# Fitting a nanobody to a helical face of a WLM domain

An exposed helical surface poses a mixed chemical problem. Its arginines and glutamates end in charges that are costly to strip of water, while their carbon stems and the nonpolar residues nearby offer surface to cover. Here such a site belongs to a bacterial WLM domain-containing protein, and the binder is a nanobody (VHH). All structures and binding outcomes below are computed predictions, with no assay behind them.

Target sequence: MDRREALTLIAELERDAARIARVFGLRYRVIEPERPQVRRRLGVCYRDGTIRIRLFHATTRKALKYSSLVDTLCHELAHLRHFNHGRRFQAFYRTLLEHARLEGIYRPGADAPPRAEPMRPRAPELAPRTPARTSAAVAAARPAPQQLALF

Starting nanobody: EVQLVESGGGVVQPGGSLRLSCAASGFNGRVLQSYWYRQAAGIERELIASILEGAPPIYVKSVKGRFTISRDNSENTMYLQMNSLRAEDTGLYYCAKLIFYLGPYDKDDPRVEGYWGQGTLVTVSS

Each mutant is ranked against the parent sequence, meaning the best design up to that point. Residues are numbered sequentially along each chain, without an antibody numbering scheme.

## G114V

What happens when a CDR3 glycine becomes valine? Predicted affinity falls sharply. Binder Gly114 hydrogen-bonds through its backbone to target Glu98, whereas the mutant has no reliably modelled binding position. A branched side chain may crowd this close approach or strain the backbone.

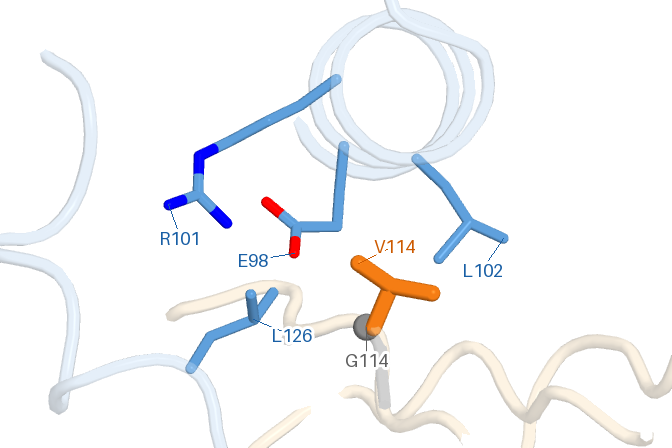
G114V laid onto the parent pose near target Glu98, Arg101 and Leu102, with the old side chain gray, the new one orange and target residues blue. Each close-up shows one of several predicted models, with close polar atoms joined by dashes; some don't hold up in repeat predictions, and the text doesn't count them.

## G114P

How does proline fare at the same position? It ranks far lower, and no dependable complex emerges. Proline restricts the backbone and lacks an amide hydrogen, either of which could upset the bond to target Glu98. Taken with valine, this suggests a need for glycine's small size or flexibility.

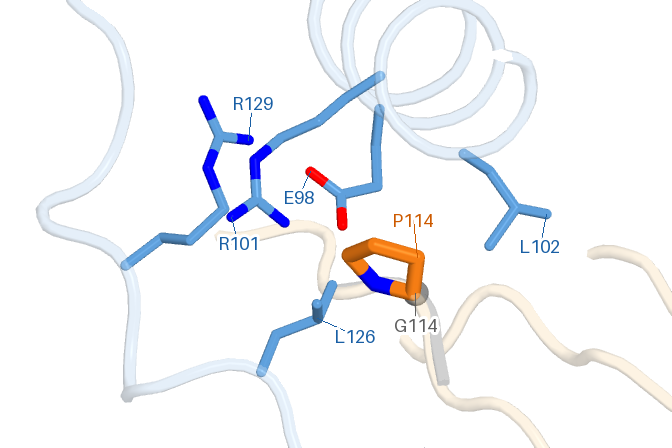
G114P laid onto the parent pose near target Glu98, Arg101 and Leu102.

## L98G+R111E

What follows from removing one CDR3 side chain and reversing another's charge? The calculation strongly disfavors the pair and cannot place the mutant with confidence. In the parent sequence, binder Leu98 rests against target Glu98 and His99, while binder Arg111 has no lasting contact. Lost leucine packing is the simpler explanation, but the charge reversal could contribute.

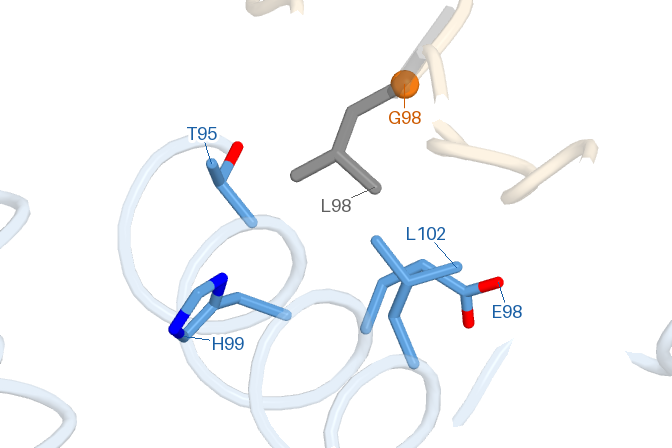
L98G laid onto the parent pose beside target Thr95, Glu98, His99 and Leu102.

## S50Y+V112L

How are larger side chains in CDR2 and CDR3 received? This mutant ranks far below the parent sequence. Binder Ser50 only grazes target Val23, while binder Val112 nestles against target Arg94, Thr95 and Glu98. Either enlargement might cause crowding, but with no trustworthy pose the cause stays open.

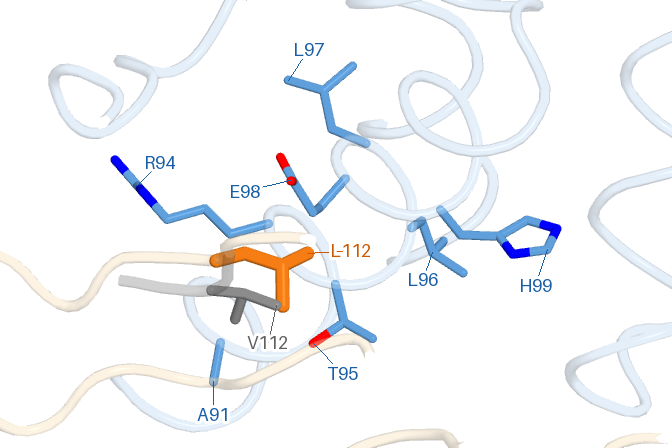
V112L laid onto the parent pose among target residues including Arg94, Thr95 and Glu98.

## A96V+D108S+D109N

What if CDR3 gains a valine and gives up two negative charges? Predicted affinity falls. Binder Val96 packs against target Leu102, which alanine only brushed, and binder Ser108 loses the aspartate's faint contact with target Arg87. At binder position 109, a salt bridge to target Arg94 becomes a hydrogen bond.

The pose also moves, bringing binder Phe100 against target Ala91. Weaker charge pairing may outweigh the added packing, though no single substitution can be blamed.

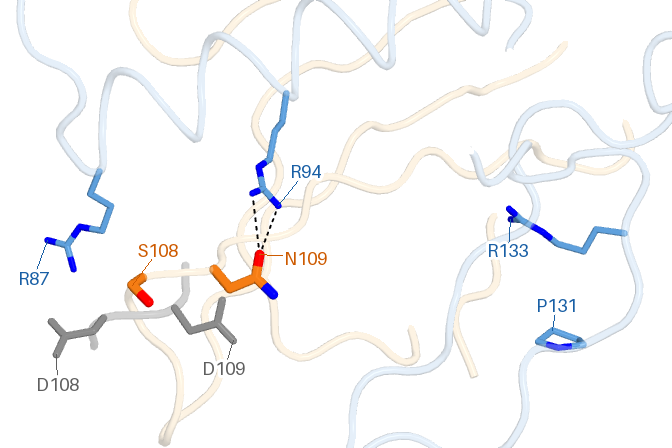
D109N and D108S with target Arg87, Arg94, Pro131 and Arg133.

## D108N

What does neutralizing binder Asp108 alone do? The ranking is essentially unchanged. Although the pose shifts, asparagine skims target Arg87 just as aspartate does, so this CDR3 charge appears dispensable. The starting design remains the parent sequence.

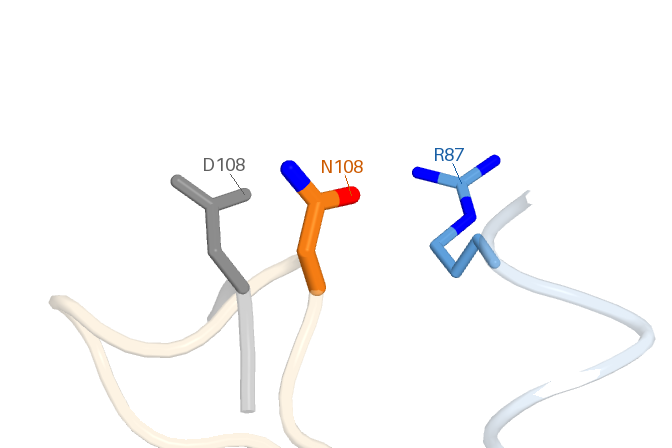
D108N beside target Arg87, with the old binder laid onto the new pose.

## V112D

How does an acid compare with valine at CDR3 position 112? It is heavily disfavored by the calculation. Valine's packing against target Arg94, Thr95 and Glu98 gives way to an uncertain pose. Aspartate could in principle pair with the arginine, but it would probably have to shed water and sit near the like-charged glutamate.

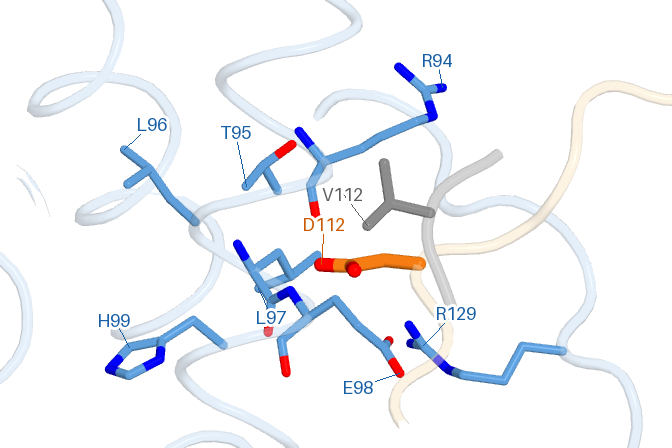
V112D laid onto the parent pose near target Arg94, Thr95 and Glu98.

## L98K

What comes of putting lysine at CDR3 position 98? Predicted affinity drops steeply, and the model settles on no credible complex. Binder Leu98 lies against target Glu98 and His99, yet the nearby acid does not make a positive charge welcome. As the earlier glycine mutant also suggests, this position seems to need compact nonpolar bulk.

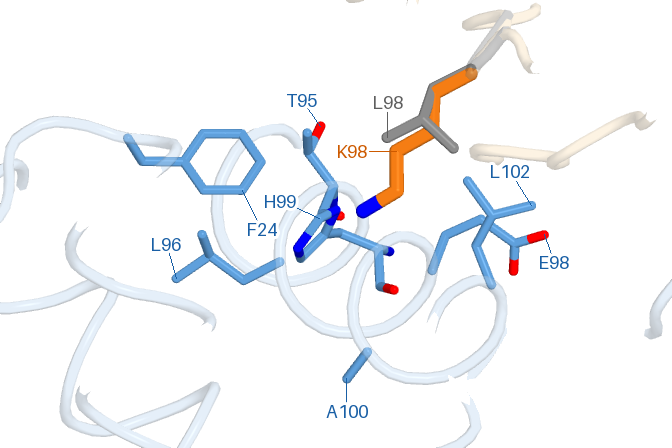
L98K laid onto the parent pose near target Thr95, Glu98, His99 and Leu102.

## S50G+L102I

Where does a mutant rank with glycine in CDR2 and a leucine isomer in CDR3? It comes out about level and is not carried forward. Binder position 50 loses its glancing contact with target Val23, as does binder position 102 with target Arg87. In the shifted pose, binder Leu52 meets target Val23. These peripheral changes appear to be minor or to cancel.

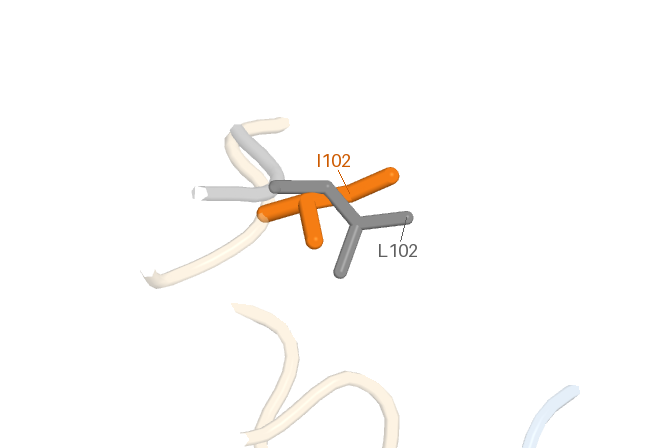
L102I with the old binder laid onto the new pose and no target residue near enough to draw.

## K107P

What is the effect of proline in place of a CDR3 lysine? Predicted affinity holds roughly steady. Binder Lys107 makes a backbone hydrogen bond to target Arg87, whereas Pro107 merely brushes target Pro145. As the binder moves, its Pro110 loses a backbone bond to target Arg94 and its Leu32 reaches target Leu150. The lost bonds may be worth little, or be offset by the new packing. The parent sequence stays as it is.

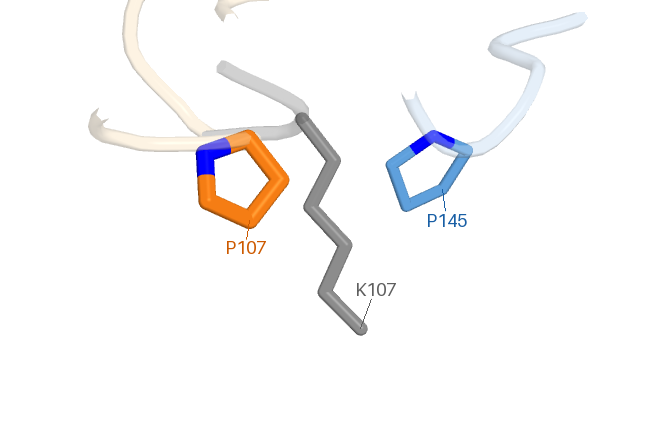
K107P near target Pro145, with the old binder laid onto the new pose.

## D108Q+V112H

How do glutamine and histidine fare together in CDR3? They rank far lower, with no convincing bound arrangement. Binder Asp108 only skims target Arg87 and tolerates asparagine, so suspicion falls on the loss of binder Val112 from target Arg94, Thr95 and Glu98. Mutants carrying leucine, aspartate or histidine there all rank far down, consistent with a tight space suited to a small nonpolar group.

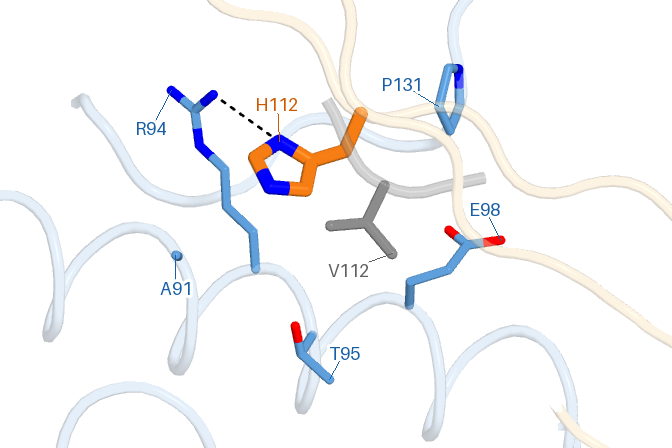
V112H with target Ala91, Arg94, Thr95, Glu98 and Pro131.

## I58Y+F100L

What results when CDR2 gains an aromatic ring and CDR3 loses one? The mutant ranks higher and becomes the parent sequence. Where binder Ile58 packs only against target Val23, Tyr58 also lies against target Arg22 and hydrogen-bonds to it. Binder Leu100, like the phenylalanine before it, grazes target Ala91, and the adjusted pose sets binder Gln33 against target Phe24.

Tyrosine plausibly suits arginine by offering both a flat surface and a polar tip, although the two substitutions are not tested apart.

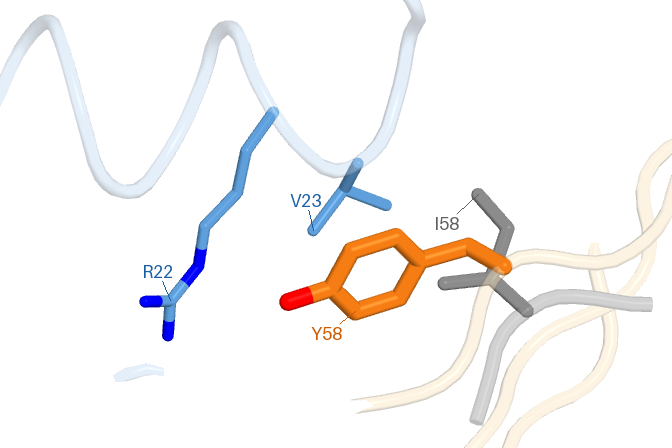
I58Y beside target Arg22 and Val23.

## L32A

What does shortening a CDR1 leucine to alanine do? Predicted affinity rises, and L32A joins the parent sequence. Both side chains make only marginal contact with target Thr95, so the local contacts do not explain the gain. The pose shifts, however, and binder Leu100 now packs against target Ala91 and binder Leu102 against target Arg87. Removing bulk may let CDR3 settle closer.

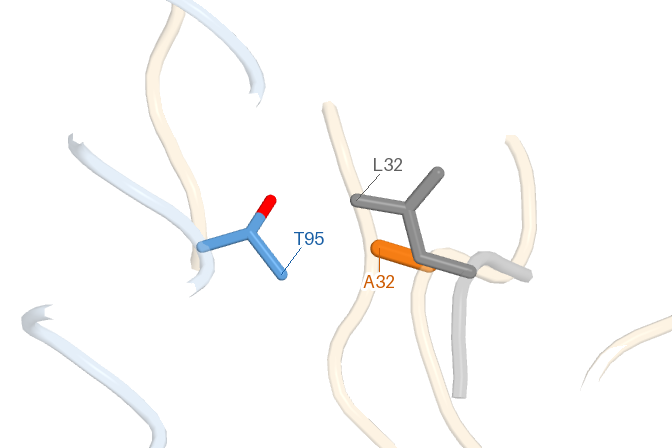
L32A near target Thr95, with the old binder laid onto the new pose.

## Q33V+A55V+P110I

How does the design respond to a branched nonpolar residue in each CDR? The calculation favors it, and all three substitutions are carried forward. Binder Val33 keeps the glutamine's contact with target Phe24, which binder Val55 and Leu52 now reach too. Binder Ile110 extends the proline's packing on target Gln90 and Ala91 to Arg87 and Arg94, and restores the backbone bond to Arg94 seen in the starting design.

With the shift in pose, binder Tyr37 gains packing against target Leu102 while binder Leu98 loses it. Binder Tyr58 also draws away from target Val23, and binder Leu102 from target Arg87. Better burial of the phenyl ring and broader helix coverage could each contribute to the net gain.

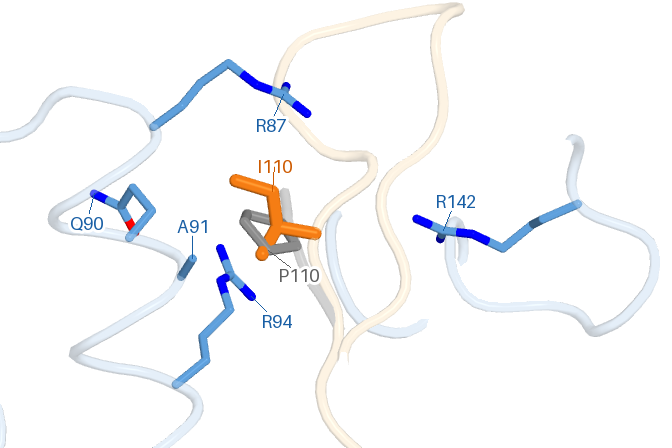
P110I with target Arg87, Gln90, Ala91 and Arg94, the old binder laid onto the new pose.

## R111Y

What changes with tyrosine in place of the CDR3 arginine? The ranking hardly moves, and the substitution is not kept. Despite some repositioning, neither side chain holds a steady contact with the target, which probably explains the indifference.

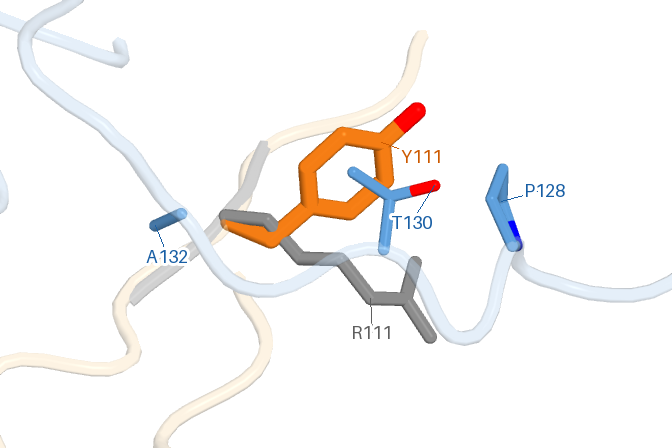
R111Y near target Pro128, Thr130 and Ala132, with the old binder laid onto the new pose.

## Y58F+Y105S

What if a CDR2 tyrosine loses its hydroxyl and a CDR3 tyrosine its ring? Predicted affinity stays about the same, so the parent sequence stands. Binder Phe58 gives up the hydrogen bond to target Arg22 but packs against both Arg22 and Val23. Binder Ser105 lightly touches target Arg87, where tyrosine had no stable contact, and the altered pose takes binder Leu47 off target Glu103. The ring at position 58 may matter more than its hydroxyl.

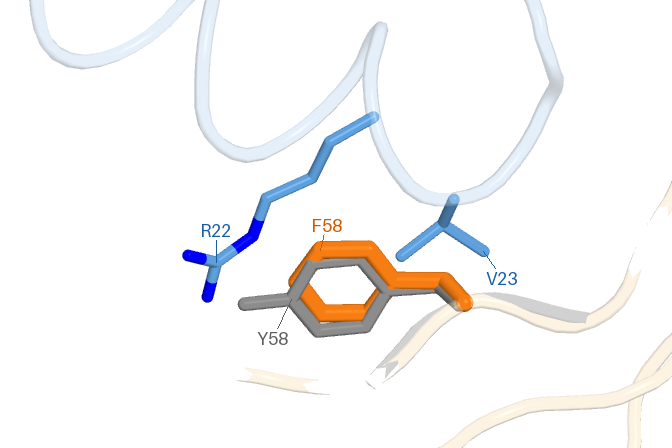
Y58F beside target Arg22 and Val23, with the old binder laid onto the new pose.

## L32A+Q33V+A55V+I58Y+F100L+P110I

The best design in the series carries these six substitutions. It ranks far higher than the start, and its interface is predicted with confidence.

Final nanobody: EVQLVESGGGVVQPGGSLRLSCAASGFNGRVAVSYWYRQAAGIERELIASILEGVPPYYVKSVKGRFTISRDNSENTMYLQMNSLRAEDTGLYYCAKLILYLGPYDKDDIRVEGYWGQGTLVTVSS

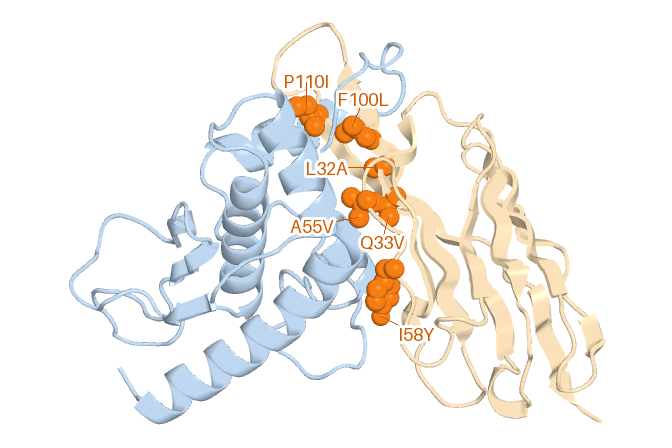
The whole final complex, with the target pale blue, the binder pale orange and the side chains that differ from the start as orange spheres.

## What this target wants from a binder

The predictions favor a closely fitted CDR3 along the target helix from Arg87 to Glu103. On the binder, this means glycine at 114 for the backbone bond to target Glu98, a small nonpolar valine at 112, and leucine at 98 against target Glu98 and His99. Binder Ile110 and Leu100 extend the aliphatic cover toward target Ala91. Binder Tyr35, Tyr37, Leu47 and Trp116 cover the stretch around target His99, Leu102 and Glu103, with the tyrosines adding hydrogen bonds, though no mutant tests these positions.

At the neighboring patch, the favored design surrounds target Phe24 with binder Val33, Leu52 and Val55, and sets an aromatic ring at binder position 58 against target Arg22. Much of this evidence comes from combined substitutions, whereas alanine at binder position 32 is favored on its own.

Binder positions 107, 108 and 111 each tolerate the single substitution tried, and the best design does without the starting salt bridge to target Arg94. What the predictions argue against is replacing binder Gly114, introducing charge at 98 or 112 and, less certainly, stripping the side chain from 98 or enlarging it at 112.